The target, a DUF4156 domain-containing protein from Bdellovibrionales: MKFYMGILLASLFIAGCSSQPIVPTSKDIEVTRKELPDCENLGNLTGKSMHATGGKEQALEDLKDQAADKGATHVQVHQFSSMGTAVTGTLYKCK

The starting design, a 91-residue minibinder: SREEIIEKIFYFMKVIQQFVEEFLKKRKKGEKLSEREIRRLKRQLKQGLKSIKELIEKLKKAGEDPEIIKMLERMYEVHKKGVKKVLKLLN

Folding the sequences together gives this model.
Amino acid sequence: MKFYMGILLASLFIAGCSSQPIVPTSKDIEVTRKELPDCENLGNLTGKSMHATGGKEQALEDLKDQAADKGATHVQVHQFSSMGTAVTGTLYKCK
Amino acid sequence: SREEIIEKIFYFMKVIQQFVEEFLKKRKKGEKLSEREIRRLKRQLKQGLKSIKELIEKLKKAGEDPEIIKMLERMYEVHKKGVKKVLKLLN
């Protein structure tokens, strides 16, 4: 009786957590400079920043945000623009 | 330099125009934007306008030609009007 009640409570917490969808965030995206031929290529995108100062970090964050929206796990970074306001990359889904 | 600031202003105006054109193209095709895409578009358009205004103020403080400032402010108002229309369509 007591043992089964403990199991029911734990199951309820697990079920509650599992009912909420988990959406990948840009923080989970791995960044690389190298091709990943063993991963699924999801295409190319450009991250952009319109911040008055800086911009490379924000452009990369924008690229990673778009990558997360497409279900990517990795991004191969190619080149930043001369002003640091844009970055091109290839999106990959690995495993 | 002031020239680099002006170049950056024109670039951001171009990027804003690209975002607006891409949105209108998707809308014409009947394509739906994801919730994340809508948030990104709002964020980018708002940030772009904010940055252009900040850069114009930086040029004023640097003593840029008042006629150049007046031209840039007129261009800013045109882009602001276009962005307002897009933001209303997104709500």
């Amino acid at each position: 009786m007591k043992f089964y009640m403990g199991i029911l409570l734990a199951s309820l917490f697990i079920a509650g957590c599992s009912s909420q969808p988990i959406v990948p965030t840009s923080k989970d995206i791995e960044v690389t400079r190298k091709e990943l031929p063993d991963c699924e290529n999801l295409g190319n995108l450009t991250g952009k920043s319109m911040h008055a100062t800086g911009g490379k970090e924000q452009a990369l964050e924008d690229l990673k945000d778009q990558a997360a929206d497409k279900g990517a796990t990795h991004v191969q970074v190619h080149q930043f623009s001369s002003m640091g306001t844009a970055v091109t990359g290839t999106l990959y889904k690995c495993k | 330099s002031r020239e680099e600031i002006i170049e950056k202003i024109f670039y951001f105006m171009k990027v804003i125009q690209q975002f607006v054109e891409e949105f209108l193209k998707k809308r014409k095709k009947g394509e739906k934007l994801s919730e994340r895409e809508i948030r990104r578009l709002k964020r980018q358009l708002k940030q772009g306008l904010k940055s252009i205004k900040e850069l114009i103020e930086k040029l004023k403080k640097a003593g840029e030609d008042p006629e150049i400032i007046k031209m840039l402010e007129r261009m800013y108002e045109v882009h602001k009007k276009g962005v307002k229309k897009v933001l209303k369509l997104l709500n």

The site on the target has two chemical faces. One is a largely uncharged patch of loops, including Met50, His51, Ala52, Met83 and Thr85, with Lys48 on an adjoining strand. The other is an acidic helix bearing Asp62, Asp65 and Asp69. The binder's first helix sets Tyr11, Phe12 and Val15 against the loops, while its second spans both faces, offering Arg36, Arg40 and Arg43 to the aspartates and Gln47, Ser51 and Leu55 to the loops.

All structures and binding outcomes here are computed estimates, and none has been measured. Every swap is in the binder, and each mutant is made from and compared with the incumbent, the best design so far.

The first mutant, Arg36Met with Gln44Lys and Ser51Trp, ranks far lower than the starting design. It has no reliable pose, so only the old contacts offer clues. Methionine cannot keep Arg36's salt bridges to the target's Asp65 and Asp69, lysine changes a hydrogen-bonding partner of the target's Lys48 and Asp62, and tryptophan may be too large for a position so near the target's backbone.

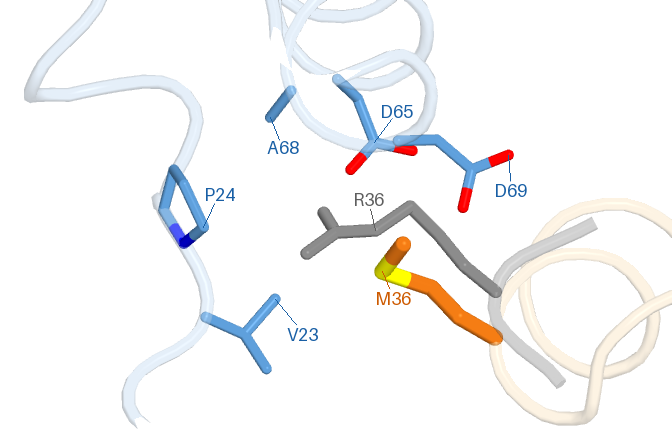
Arg36Met laid onto the earlier pose near the target's Pro24, Asp65 and Asp69, with the old side chain gray, the new one orange and target residues blue. Dashes in these pictures mark polar contacts in a single prediction; the description keeps to bonds found in a majority of the models.

Arg40Gln with Gln47Glu is a much poorer predicted binder, and its placement is uncertain. Arg40 forms a salt bridge with the target's Asp62, while Gln47 hydrogen-bonds to the target's His51. Removing a positive charge and adding a negative one plausibly makes the helix a worse match for an acidic surface.

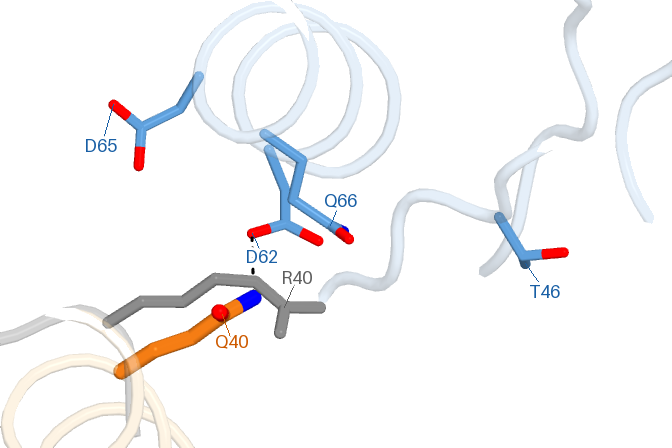
Arg40Gln beside the target's Asp62, Asp65 and Gln66.

With Gln47Leu and Ser51Asn, the modelled interface deteriorates sharply and no dependable pose emerges. Leucine cannot hydrogen-bond to the target's His51. Asparagine is polar, but may not fit where the small serine bonds to the backbone of the target's Met50 and Ala52.

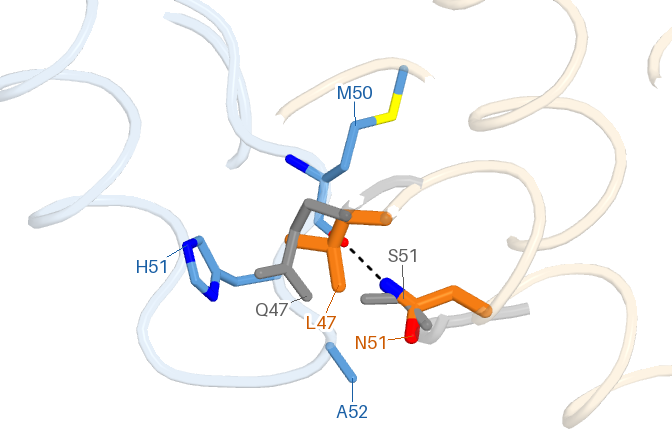
Ser51Asn and Gln47Leu beside the target's Met50, His51 and Ala52.

Ser34Lys with Arg40Phe also ranks far lower, without a settled pose. Ser34, in the loop between the binder's first two helices, hydrogen-bonds to the target's Asp69. A lysine there evidently cannot rescue a design that trades the salt bridge to the target's Asp62 for an aromatic ring, and it may do harm itself.

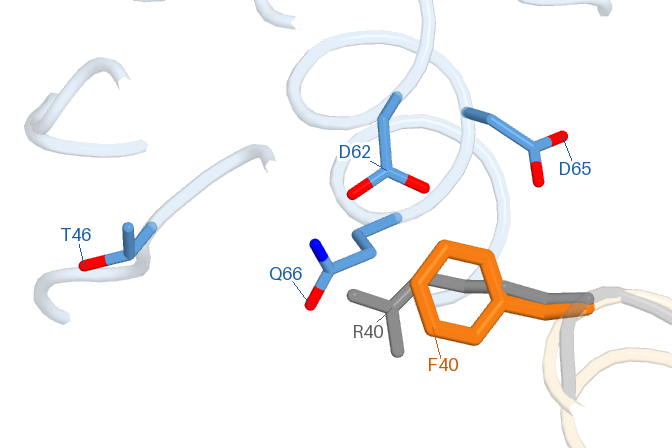
Arg40Phe laid onto the earlier pose near the target's Asp62, Asp65 and Gln66.

Combining Glu37Gln, Arg40Pro and Leu55Ile gives a far poorer predicted binder that cannot be placed with confidence. Neutralizing Glu37 should ease repulsion from the target's Asp69, and isoleucine preserves a hydrophobic group near the target's Ala52. Proline is the likeliest culprit, since it both removes a salt bridge and tends to disrupt a helix.

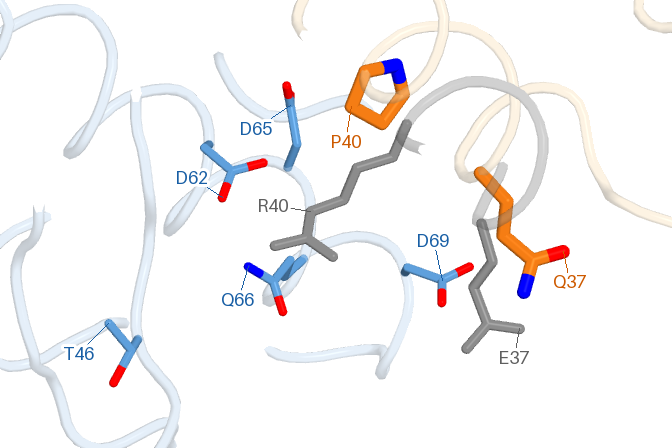
Arg40Pro and Glu37Gln near the target's Asp62, Gln66 and Asp69.

Phe12Ile with Gln47Leu ranks lower. The phenyl ring lies against the target's Met50, His51 and Thr85, whereas isoleucine reaches only Met50. Leu47 touches the target's Met50 and His51 but gives up the hydrogen bond to the latter. Although the binder's Lys8 finds different backbone partners, the smaller hydrophobe at position 12 seems to cover the patch less well.

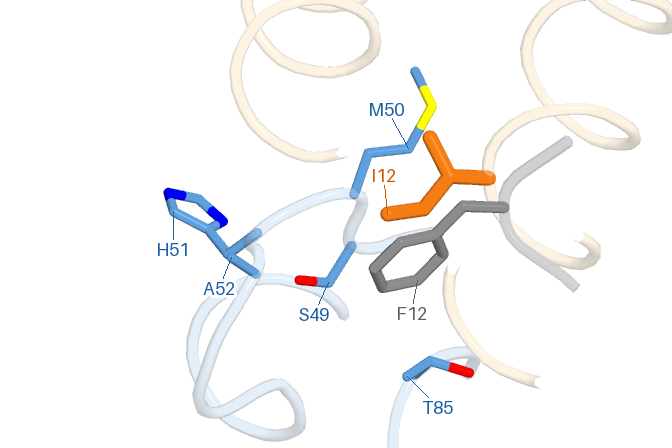
Phe12Ile beside the target's Met50, His51 and Thr85.

The modelled interface deteriorates greatly with Glu37Lys and Arg40Gln. Lys37 turns a repulsion into a salt bridge with the target's Asp69, but Gln40 loses the target's Asp62 and Gln66 and only grazes Asp65. The binder's Ser34 and Arg36 also shed contacts with the acidic helix. The mutant has more positive charge overall, which suggests that the placement of charge matters more than the total.

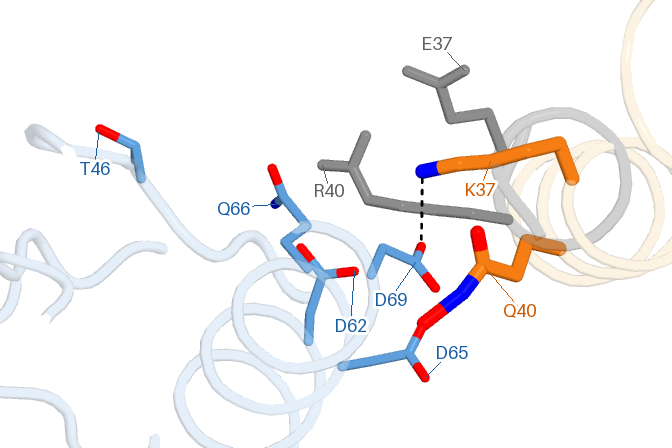
Arg40Gln and Glu37Lys near the target's Asp62, Asp65 and Asp69.

Arg36Ser with Arg40Ala is a much poorer predicted binder, with no credible docking arrangement. These short, neutral side chains can replace neither the reach nor the charge with which the arginines engage the target's Asp62, Asp65 and Asp69.

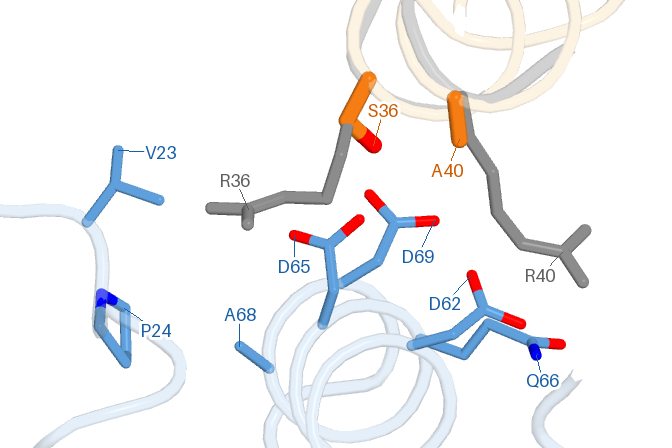
Arg36Ser and Arg40Ala laid onto the earlier pose near the target's Asp62, Asp65 and Asp69.

The mutant carrying Phe12Trp, Glu37Ile and Ser51Ala ranks far lower, and its pose is unresolved. Tryptophan may crowd the target's loop at Met50 and His51, while alanine lacks the hydroxyl that bonds to that loop's backbone. Removing the charge at position 37 does not compensate. No swap can be singled out, and the starting design remains the incumbent.

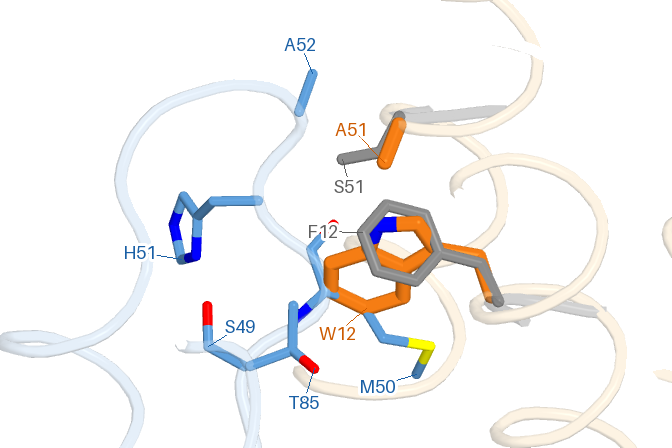
Phe12Trp and Ser51Ala laid onto the earlier pose near the target's Met50, His51 and Ala52.

With Glu37Ala and Gln44Met, the modelled interface improves. Alanine removes the negative charge beside the target's Asp69 and makes little contact itself. Methionine exchanges glutamine's hydrogen bonds to the target's Lys48 backbone and Asp62 for packing against Met50 and Asp62. The binder's Gln47 loses its hydrogen bond but gains contact with that same Met50, and its Glu7 now meets the target's Met83. Less repulsion, more nonpolar contact or both may explain the gain. This mutant becomes the incumbent.

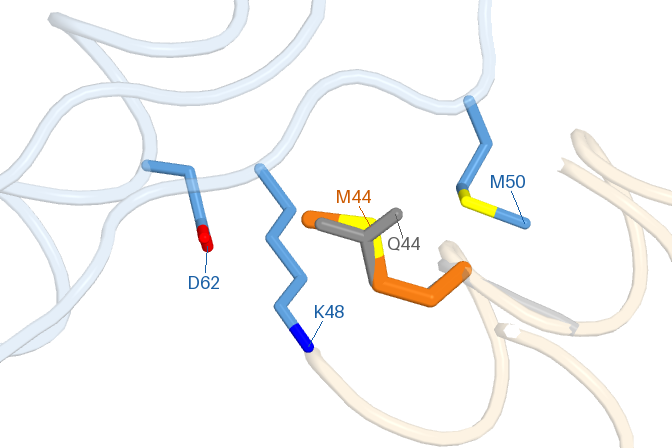
Gln44Met beside the target's Lys48, Met50 and Asp62.

Adding Lys8Arg, Gln18Glu and Phe19Leu yields a better predicted binder. Lys8 hydrogen-bonds to the backbone of the target's Ala52, but arginine's broader donor group also reaches the backbone at His51, Gly54 and Met83. Glu18 turns a glancing contact with the target's Lys48 into a salt bridge. Phe19 is already marginal, and leucine makes no lasting contact. The new polar interactions are the likely benefit, though their shares are unknown, and all three swaps are carried forward.

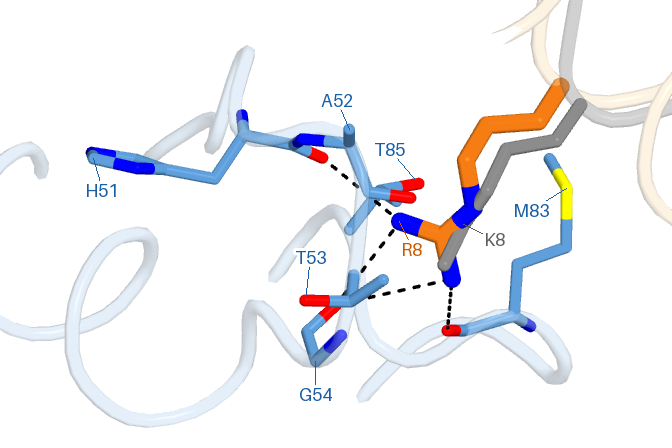
Lys8Arg beside the target's His51, Ala52, Gly54 and Met83.

Lys25Glu with Arg36Gln ranks about level with the incumbent, which is retained. Position 25 makes no persistent contact with either side chain. Arg36 by now bonds to the backbone of the target's Pro24, lies along Asp65, Ala68 and Asp69, and forms a salt bridge with Asp65. Glutamine keeps a hydrogen bond to Asp65 and touches both aspartates, so the positive charge appears dispensable in this setting.

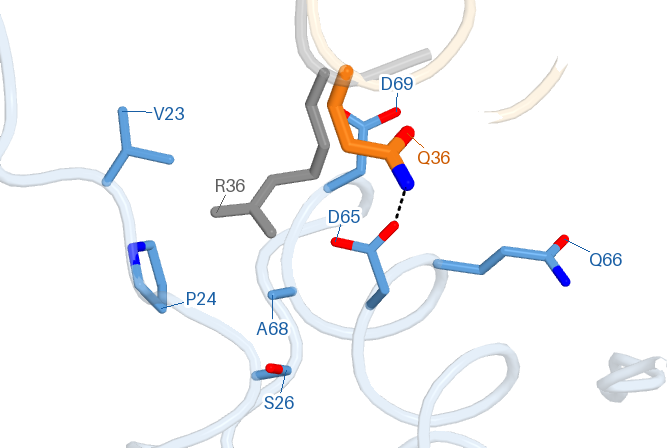
Arg36Gln near the target's Pro24, Asp65 and Asp69.

Glu7Ala, Val15Asn and Arg36Glu together make a poorer predicted binder. Alanine scarcely reaches the target's Met83, and Asn15 keeps the target's Met50 but loses valine's contact with Lys48. Glu36 touches only the target's Asp69, bringing an acid to an acidic surface. Both faces lose contact, so the cause may be shared.

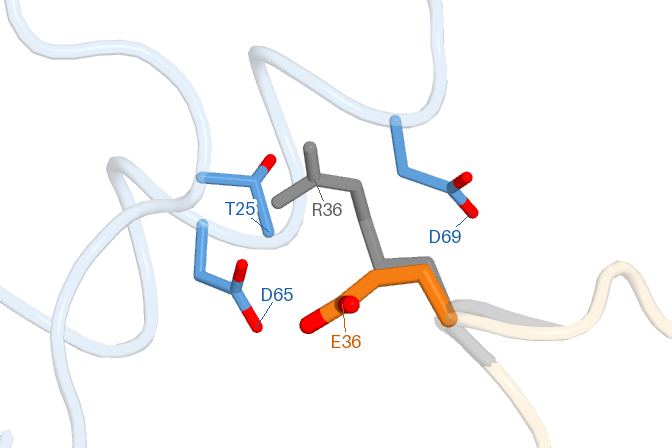
Arg36Glu near the target's Thr25, Asp65 and Asp69, with the old binder laid onto the new pose.

The modelled interface also deteriorates with Glu7Gln, Arg8Lys and Arg36Asp. Gln7 drifts from the target's Met83, and Lys8 retains only Ala52 among arginine's backbone partners on the target. Asp36 loses the salt bridge and places a like charge beside the target's Asp69. The thinner hydrogen-bond network and the repulsion could each contribute.

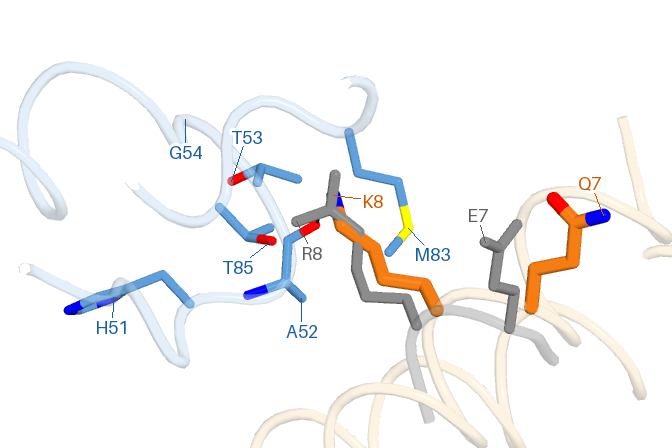
Arg8Lys and Glu7Gln near the target's His51, Ala52, Gly54 and Met83.

Phe12Asn with Met44Ala and Gln47Asn ranks far lower and yields no trustworthy pose. All three original side chains touch the target's Met50, and Phe12 and Gln47 also meet its His51. Shortening them together probably strips away much of the cover around this methionine.

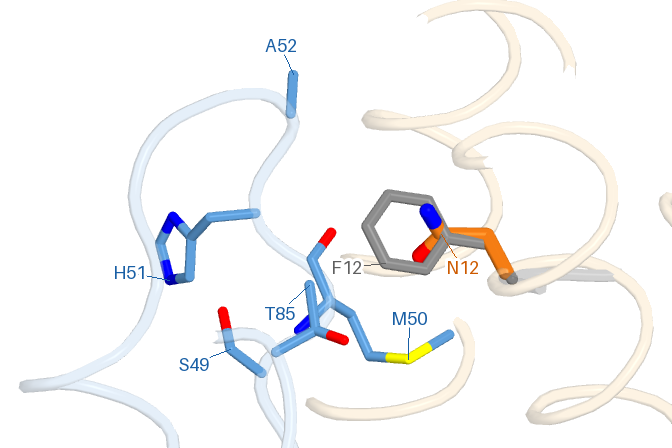
Phe12Asn laid onto the earlier pose near the target's Met50, His51 and Ala52.

The combination of Glu7Asp, Arg36Lys and Gln47Leu is a poorer predicted binder. The shorter Asp7 loses the target's Met83, while Leu47 keeps glutamine's neighbours. Lys36 touches the target's Asp69 but no longer engages Asp65 or Pro24. Preserving a charge does not guarantee preserving its interactions.

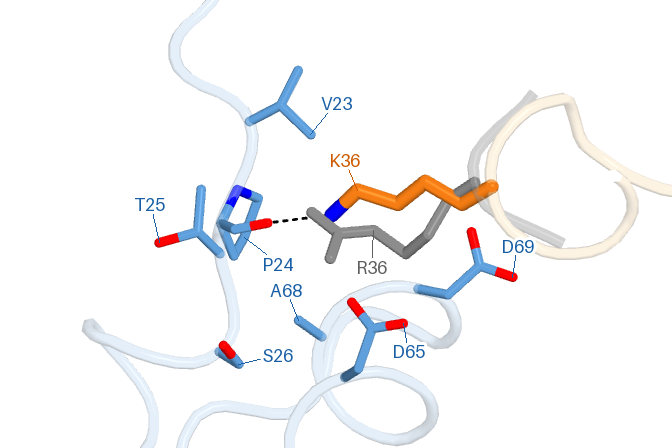
Arg36Lys near the target's Pro24, Asp65 and Asp69.

Arg36His with Leu55Met ranks lower. Histidine hydrogen-bonds to the target's Asp65 and touches Asp69, much as glutamine does at no apparent cost, and Met55 rests against the target's Ala52 as leucine does. The contacts do not explain why this mutant fares worse than the one with glutamine.

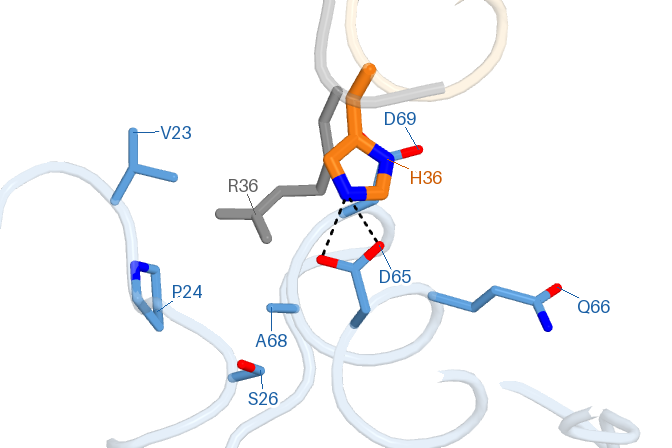
Arg36His near the target's Pro24, Asp65 and Asp69.

Tyr11Phe with Ser34Thr is a better predicted binder. In the incumbent, Tyr11 no longer hydrogen-bonds to the target's Thr85, so its hydroxyl may be expendable. Phenylalanine keeps the target's Met83 and Thr85 and adds Lys48, while the binder's Phe12 gains contact with the target's Ala52. Threonine preserves the hydrogen bond to the target's Asp69. Closer packing is a plausible cause, though neither swap is tested alone, and both pass into the new incumbent.

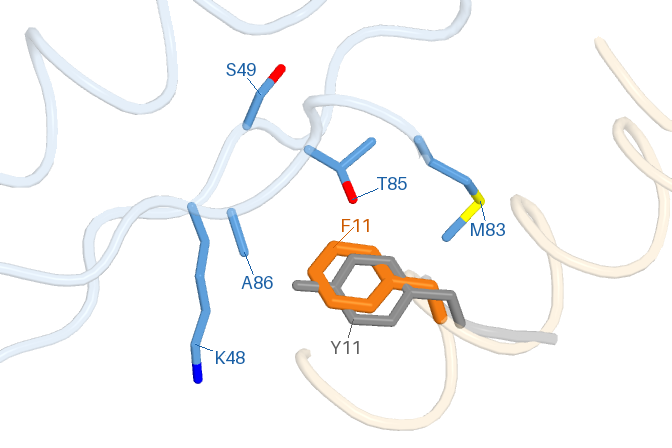
Tyr11Phe beside the target's Lys48, Met83 and Thr85.

With Arg36Ala and Arg40Glu, the modelled interface deteriorates severely and the pose becomes indeterminate. Alanine cannot reach across to the target's Asp65 and Pro24, and glutamate would face the target's Asp62 with a like charge. The gains made elsewhere evidently cannot offset these changes.

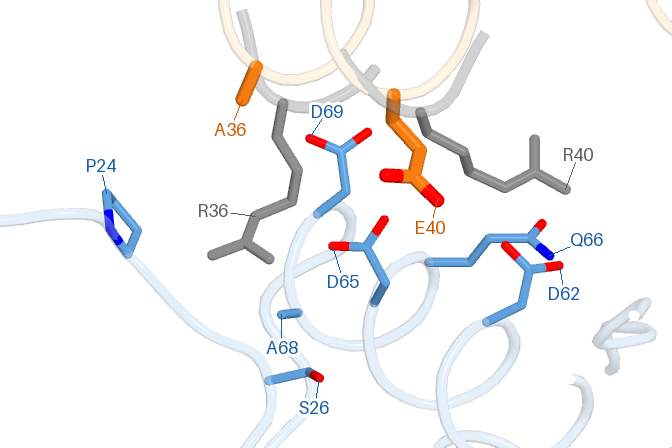
Arg36Ala and Arg40Glu laid onto the earlier pose near the target's Pro24, Asp62, Asp65 and Asp69.

The best design overall carries Lys8Arg, Tyr11Phe, Gln18Glu, Phe19Leu, Ser34Thr, Glu37Ala and Gln44Met. It ranks far higher than the start, and its interface is predicted with confidence.

Its sequence is: SREEIIERIFFFMKVIQELVEEFLKKRKKGEKLTERAIRRLKRMLKQGLKSIKELIEKLKKAGEDPEIIKMLERMYEVHKKGVKKVLKLLN

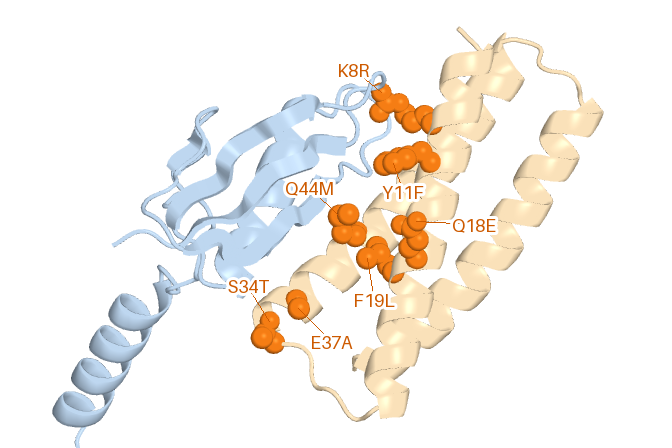
The final complex, with the target pale blue, the binder pale orange and the side chains that differ from the start as orange spheres.

Over the target's loops, the predictions favor a close-fitting, mostly nonpolar surface. The binder's Phe12, Val15, Met44 and Gln47 surround the target's Met50, its Phe11 and Glu7 meet Met83, and its Leu55 lies against Ala52. The exposed backbone of the loops suits hydrogen-bonding side chains, a long arginine at binder position 8 and a small serine at 51, while glutamate at 18 complements the target's Lys48. Mutants that replace Phe12 or Ser51, or shorten the side chains around the target's Met50, all rank lower, though always with other swaps present.

Along the acidic helix, the predictions favor arginine at binder position 40, facing the target's Asp62. Every mutant that replaces it ranks far lower, although none changes it alone. The binder's Arg43 bridges the target's Asp62 and Asp65 but is never varied. Position 36 suits arginine or, in one mutant, glutamine, each able to engage the target's Asp65. Near the target's Asp69, the favored arrangement is a small hydroxyl side chain at binder position 34 and a neutral alanine at 37. Acidic residues facing this helix are best avoided, as is the assumption that a positive charge nearby can stand in for a well-placed arginine.